# Tuning a nanobody against an ASCH domain-containing protein

The target is an ASCH domain-containing protein from Alphaproteobacteria.

Target sequence: MTDPVSSPPSGWESFDRFSFGDSPALADELLGLVIRGIKTGTCWAACDGQQTHIGKLSVVCDGRDQPRVITRTVALEKRRYCDVDEVFAAKEGEGDRSLAYWRGEHERYFRRLNQFSETMELWCEEFAVVFVFPHTH

Starting nanobody, with each chain numbered sequentially as shown: EVQLVESGGGLVQPGGSLRLSCVGSGRLRSDFVMGWYRQAPGQEPEFLARITGDGITKYADSVKGRFTISRDLAKSTVYLQMDYLKPEDTAVYYCNAYAPRSGYEAWGQGTQVTVSS

Modelled complex:
Amino acid sequence: MTDPVSSPPSGWESFDRFSFGDSPALADELLGLVIRGIKTGTCWAACDGQQTHIGKLSVVCDGRDQPRVITRTVALEKRRYCDVDEVFAAKEGEGDRSLAYWRGEHERYFRRLNQFSETMELWCEEFAVVFVFPHTH
Amino acid sequence: EVQLVESGGGLVQPGGSLRLSCVGSGRLRSDFVMGWYRQAPGQEPEFLARITGDGITKYADSVKGRFTISRDLAKSTVYLQMDYLKPEDTAVYYCNAYAPRSGYEAWGQGTQVTVSS
């Protein structure tokens, strides 16, 4: 945590916010990986457009849409699916963090979207957690 | 969450035109990819058209040249202009919103288009 004793960045209430994944359960799972420092990367099809820029602050929510962390985009590069390596696959944090797992899950994902090819371009984002909201029950 | 509501469907004669609208609300952002799909009875859903936040469009070959997707960001609305309609265009038409960075998807409930003389 880069600012453990300070308030969240000024203006955070108006930052773009999102949850990882396409379901509340997956959103909670992937958020947990982000909080634990296991997930520091994400990607999407480049044909869908650029969704962030280096330096952008975003609010990541849990599966109930409650703000949980603020991230900063620290790297953003295009890579072909076939050129994604084990280093980036590990940063996505999913499964056993292997390239083989990453390829299986992402091929299935992009085929569902009717986008998949071995040479499809991806925006590959890396991010850092810059604030964790206090979790009180 | 995102809610999508389609409208503009109806009965039209072959060769006619319709414009479908899809109004979005909730956590819809301008950089989501918006799209149109259709499903005829007994058939698989068919992709028709999509538009990115940057305005880049893509069309299925079956509708290219006849259908045009557009959006009005200020109104959070996506349109599908359908020209030269044919009986095989008869289907329920669905609006879709997709957030590429997160994987989130939302669908409307659909609007019926019937092309018949």

All structures and binding effects described here are computed rather than measured.

## CDR1 and CDR3 across the target surface

Carrying V33E/P100K, the binder is predicted to bind far worse than the starting design, which remains the baseline. In that design, V33 in CDR1 rests against target D48, and P100 in CDR3 sits against target W44, D48 and Q51. The variant cannot be placed reliably on the target. An acid beside D48 could be repelled, and a long lysine may not fit where proline does, but the two effects cannot be separated.

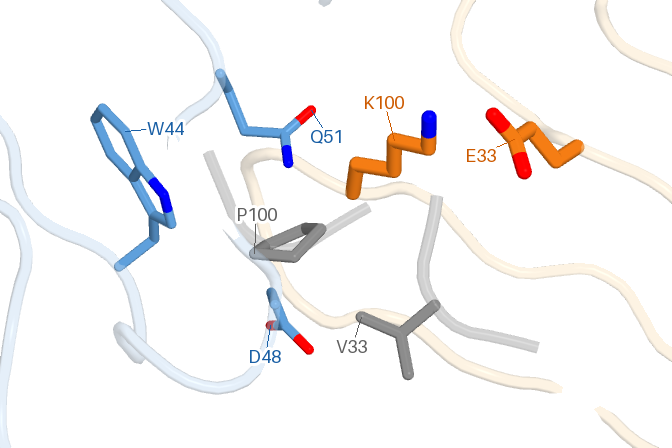
V33E/P100K near target W44, D48 and Q51, with old side chains in gray, new ones in orange and target residues in blue. Only one of the repeated predictions is pictured each time, with dashes for its possible hydrogen bonds; the discussion ignores those that don't recur across predictions.

The next variant, R27E/E105D, weakens predicted affinity and is dropped. Binder R27 lies against target R17 despite their shared charge, and binder E105 grazes target L113. Neither replacement holds a stable contact. Glutamate might seem a natural partner for R17, but no such pair forms in the model.

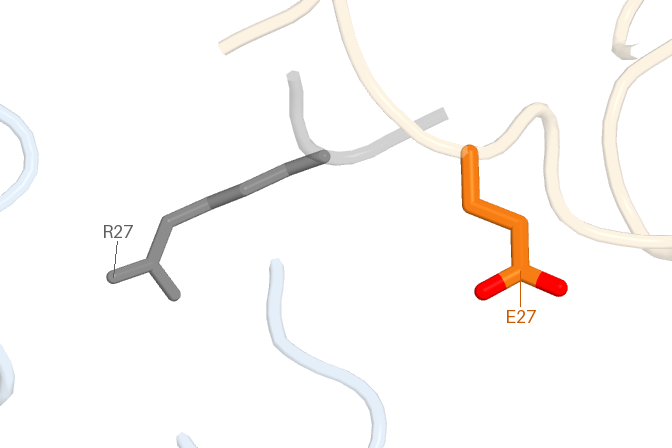
R27E, with the old binder laid onto the new pose and no target residue close enough to draw.

What R27S/S102M does to modelled binding is leave it about as is, so the baseline stands. Binder S27 gives up target R17 and only brushes D65. In CDR3, M102 spreads over target F18, S19 and F20 but lacks serine's backbone hydrogen bond with G21. Framework Y37 and F47 gain contacts with target L113 and N114 while CDR1 loses others, so gains and losses may cancel.

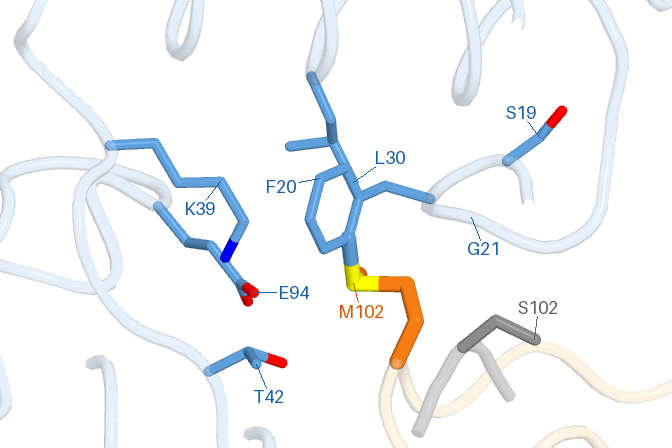
S102M among target residues including S19, F20 and G21.

With R27K/G103D, the binder is expected to bind far worse than the baseline, and the pair is discarded. K27 loses the contact with target R17. Binder G103 only skims target G21, D22 and Y109, whereas D103 hydrogen bonds to Y109 and forms a salt bridge with R112. It also presses its negative charge against target D22, which may cost more than the new bonds return.

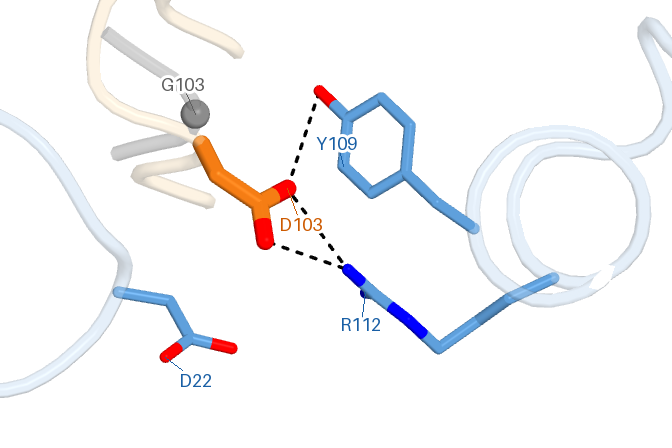
G103D beside target D22, Y109 and R112.

R29Y/G103M leaves predicted affinity roughly unchanged and is not adopted. Binder position 29 trades a salt bridge with target D16 for aromatic packing against R17 and F18. M103 reaches target H106 and Y109 without bringing a charge to D22. Position 103 can evidently accept a flexible, neutral side chain, at least alongside Y29.

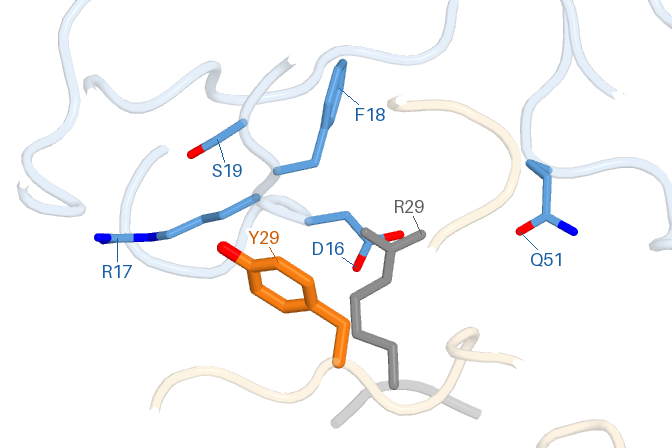
R29Y with target D16, R17, F18, S19 and Q51.

The computed effect of R27T alone is to weaken binding, so arginine stays. The short threonine finds no lasting partner in place of target R17. The change also spreads along CDR1: R29 stops packing against target D16, and D31 loses its backbone hydrogen bond to target Q51. A long side chain at 27 may help seat this loop.

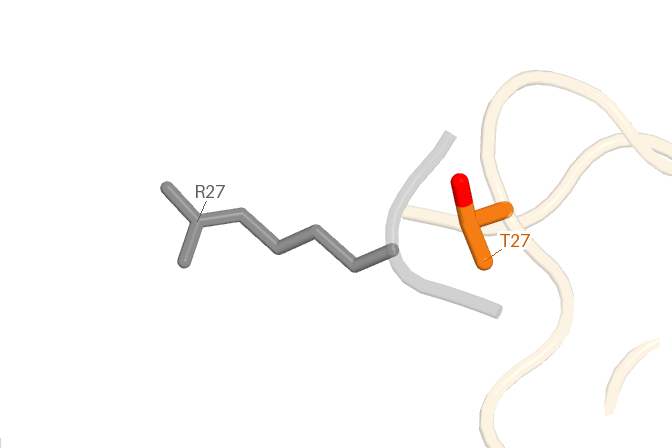
R27T, with the old binder overlaid on the new pose and no target residue within drawing range.

Carrying R29Q, the binder is predicted to bind much like the baseline, which is retained. Glutamine still lies against target D16 and replaces the salt bridge with a hydrogen bond to the backbone of target R17. The positive charge at binder position 29 therefore appears dispensable.

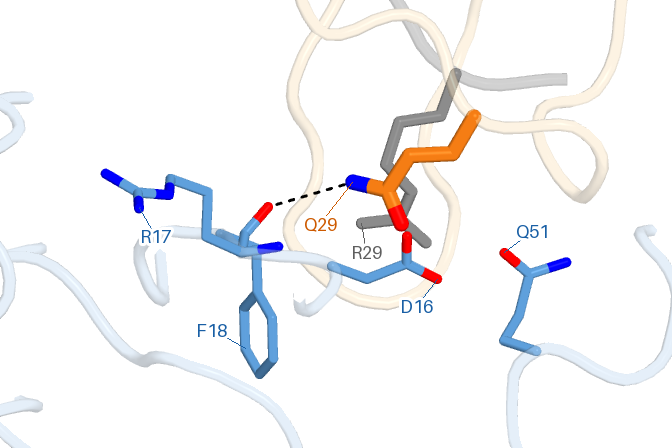
R29Q near target D16, R17, F18 and Q51.

## Around target D48

V33A improves predicted affinity, and this variant becomes the baseline. Valine sits directly against target D48, while the smaller alanine hardly reaches it. Binder Y98 now hydrogen bonds to D48, binder R50 bonds to the backbone of target L113, and framework F47 meets target N114. CDR1 gives up some contacts, including R27 against target R17. Trimming a nonpolar group beside the carboxylate plausibly lets the binder settle with a better partner for it.

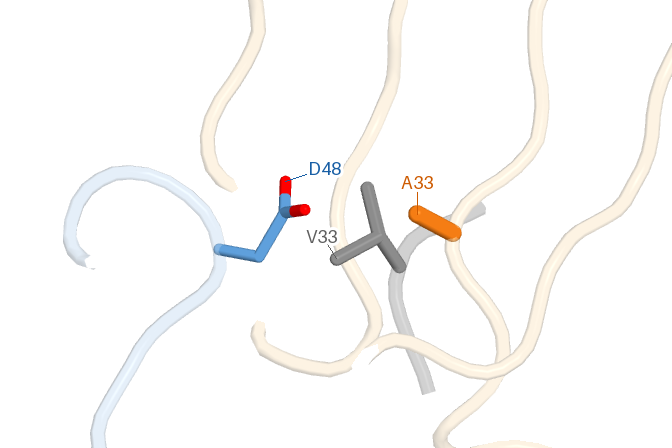
V33A next to target D48.

What P100E/G103A does to predicted binding is weaken it sharply, and neither substitution is kept. E100 still touches target W44 and D48, but it loses Q51 and sets one acid beside another. It also removes the proline ring that restrains the loop. A103 adds packing against target Y109. Since the larger methionine is tolerated at 103 in an earlier variant, E100 is the likelier cause, though it is not tested alone.

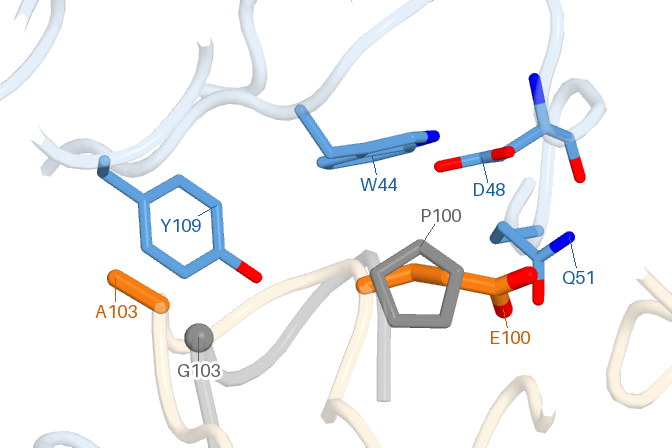
P100E/G103A with target W44, D48, Q51 and Y109.

Bearing R27Y/Y98F, the binder is modelled to bind far worse, so the baseline holds. In the baseline pose, binder R27 forms a salt bridge with target D65, and Y98 hydrogen bonds to target D48 and Q115. Y27 makes no consistent contact. F98 lies against target Y109 and L113 but has no hydroxyl to bond with. Both substitutions remove polar interactions, so either could contribute.

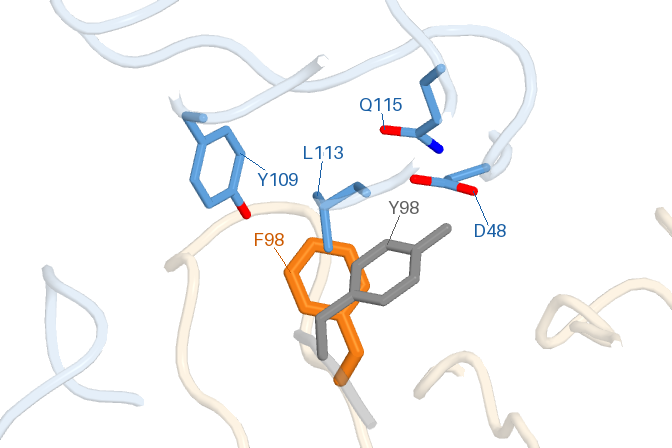
Y98F amid target D48, Y109, L113 and Q115.

## CDR3 along target G21 and D22

R27K/S102G raises predicted affinity and is carried forward with V33A. K27 stays against target D65, although the salt bridge goes. G102 gives up serine's contacts with target F18 and S19 but keeps the backbone hydrogen bond with G21, and the backbone of binder G103 gains a bond to target Y109. Glycine's flexibility may let the main chain fit more closely, but the gain belongs to the pair.

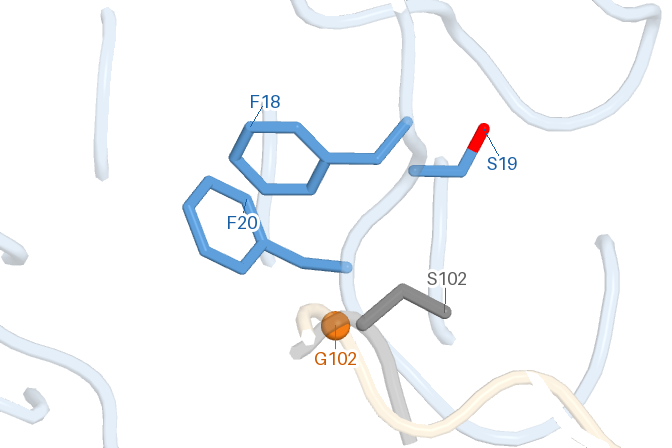
S102G beside target F18, S19 and F20.

The predicted effect of D31N/E105D is to strengthen binding, and both substitutions join the baseline. Binder D31 has no regular partner by this stage, whereas the neutral amide of N31 hydrogen bonds to target Q51. D105, like the glutamate before it, forms a salt bridge with target R112 while lying near D22. The new bond is a plausible explanation, although a shorter acid at 105 could also help.

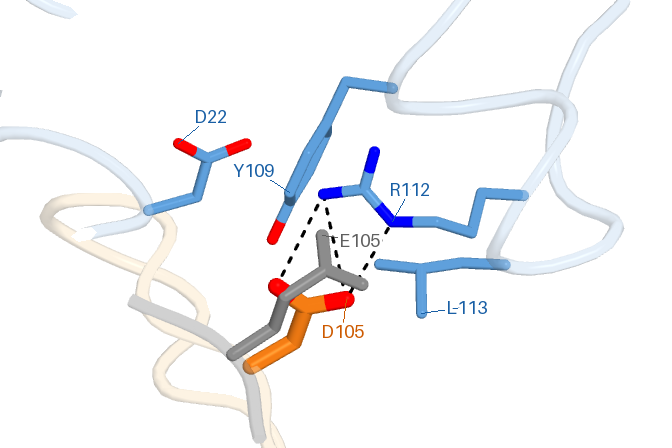
E105D with target D22, Y109, R112 and L113.

Carrying Y98F/Y104W, the binder is expected to bind far worse than this new baseline, and the variant is set aside. W104 preserves the backbone hydrogen bond with target G21 and adds packing against G21 and D22. F98 still touches target D48 and L113 but loses the hydrogen bonds to D48 and Q115. The visible loss is at 98, which leaves the effect of tryptophan uncertain.

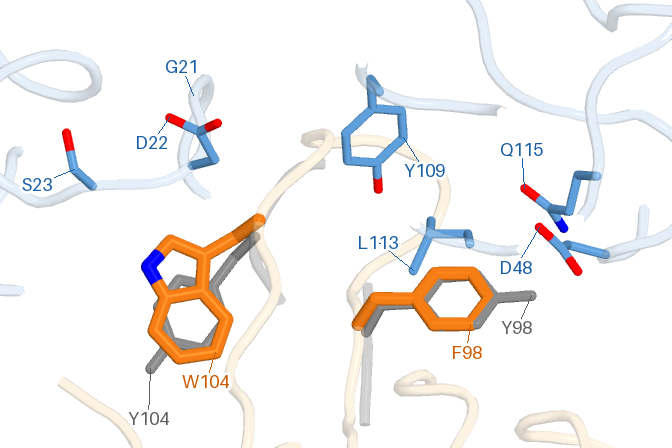
Y98F/Y104W with target residues including G21, D22, D48, L113 and Q115.

G102A lowers computed affinity, so glycine stays. The added methyl group reaches target F18, and the residue's own backbone bond with G21 survives. Its binder neighbours fare less well: G103 loses its bond to target Y109, and Y104 loses its bond with G21. A small packing gain seems to come at the price of the loop's main-chain alignment.

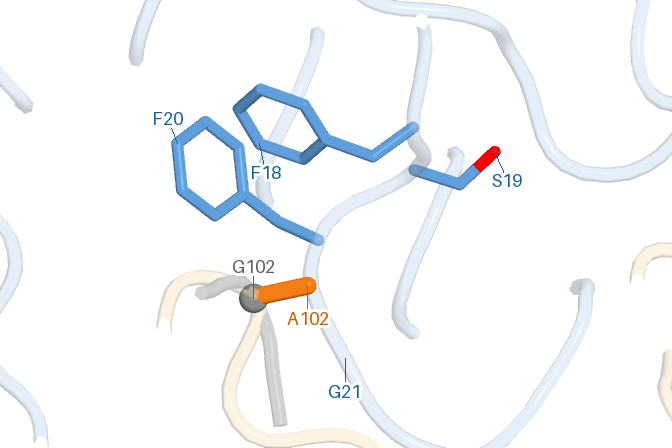
G102A alongside target F18, S19, F20 and G21.

## The CDR1 edge and the body of CDR3

What K27R/M34R does to predicted binding is leave it about the same, and the baseline is unchanged. R27 remains against target D65 and adds hydrogen bonds to target S19 and the G63 backbone. Binder position 34 stays out of regular contact with either side chain. Binder R29 and P100 lose their packing against target R17 and W44 respectively, which may offset the new bonds.

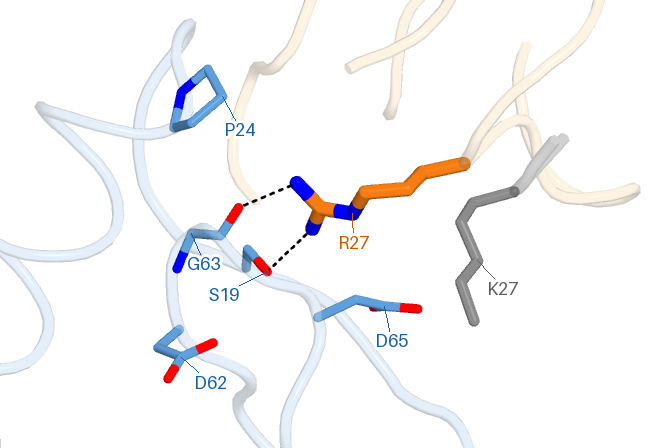
K27R near target S19, P24, D62, G63 and D65.

With Y98F alone, the binder is predicted to bind far worse than the baseline, so tyrosine is retained. The ring still rests against target D48 and L113, but the hydrogen bonds to D48 and Q115 vanish. This variant isolates the hydroxyl, whose removal probably leaves those polar groups covered and poorly satisfied. That loss could also account for the earlier results with F98.

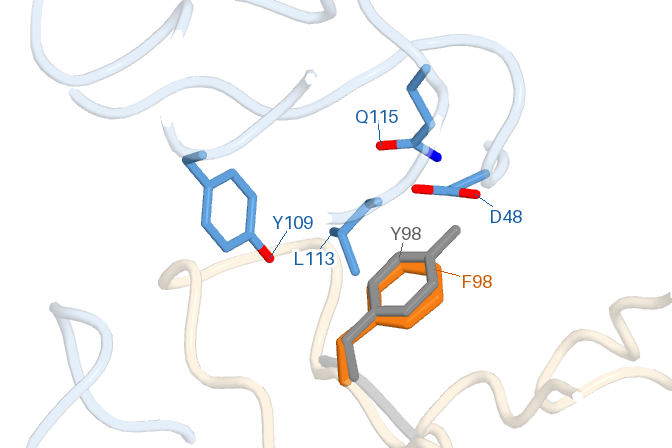
Y98F with target D48, Y109, L113 and Q115.

R29K/G103P greatly weakens modelled affinity and is not kept. K29 exchanges packing against target R17 for a hydrogen bond to its backbone. P103 touches target Y109, but the backbone bond to that residue disappears, as do the bonds from binder G102 and Y104 to target G21. Proline lacks an amide hydrogen and restricts the main chain. Because position 29 tolerates other substitutions, a distorted CDR3 is the more likely explanation.

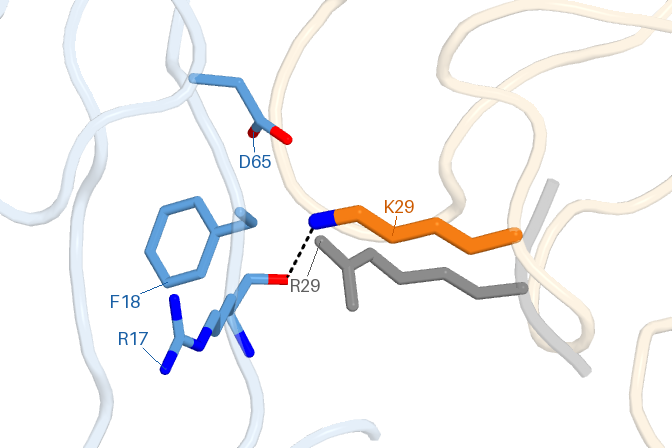
R29K beside target R17, F18 and D65.

The expected effect of Y98K/P100Y is to weaken binding severely, leaving the baseline in place. No dependable binding pose emerges, so there are no new contacts to interpret. Lysine presumably cannot reproduce tyrosine's ring and hydroxyl among target D48, L113 and Q115, and a bulky Y100 may crowd target W44 and Q51.

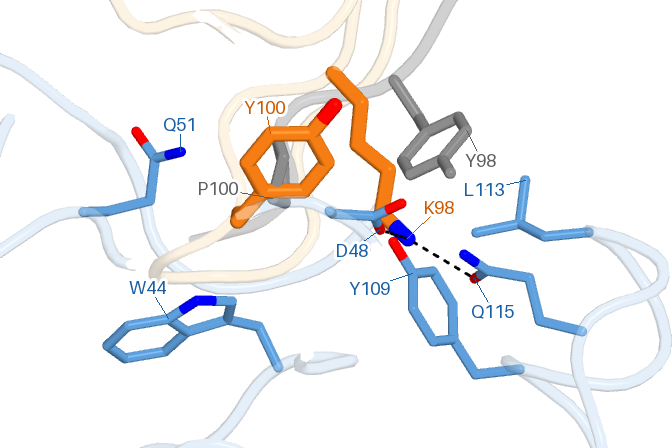
Y98K/P100Y with target W44, D48, Q51, Y109, L113 and Q115.

## The whole interface

The best design carries R27K/D31N/V33A/S102G/E105D. It is predicted to bind far better than the starting nanobody, and its interface is modelled with confidence.

Final sequence: EVQLVESGGGLVQPGGSLRLSCVGSGKLRSNFAMGWYRQAPGQEPEFLARITGDGITKYADSVKGRFTISRDLAKSTVYLQMDYLKPEDTAVYYCNAYAPRGGYDAWGQGTQVTVSS

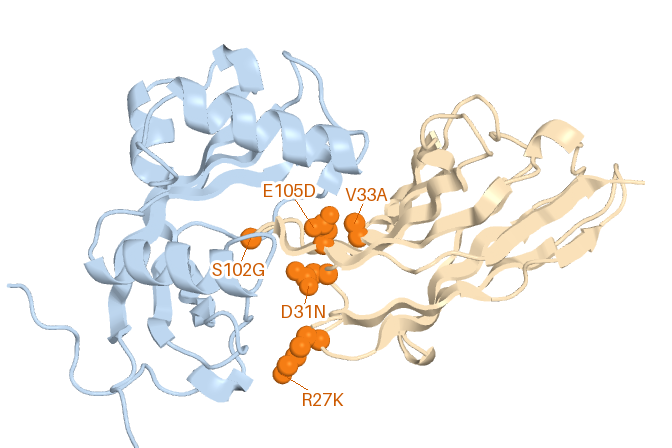
The final complex, with the target in pale blue, the binder in pale orange and side chains that differ from the start as orange spheres.

The predictions favor a binder anchored through CDR3. The clearest preference is tyrosine at 98, with its ring against target L113 and its hydroxyl bonded to D48 and Q115. Alanine at binder position 33 appears to leave room for that arrangement. Compact P100 fits against target W44, D48 and Q51, and every charged or bulky replacement tried fares badly, though always with a second substitution. Binder R101, never varied, lies along target F18 and W44, hydrogen bonds to S58 and pairs with E125.

Further along CDR3, binder positions 102 to 104 offer main-chain hydrogen bonds to target G21 and Y109, with glycine preferred over alanine at 102. An acid at 105 pairs with target R112, while binder Y37, F47 and R50 support the interface at target L113 and N114. In CDR1, the predictions lean toward lysine or arginine at 27 near target D65 and a neutral amide at 31 for target Q51. Position 29 is more permissive.

The models argue against removing the Y98 hydroxyl. Less directly, they also disfavor acids at binder positions 33 and 100 beside target D48, an acid at 103 against target D22, and proline at 103. Added packing is a poor trade when it displaces the backbone hydrogen bonds of binder G103 and Y104.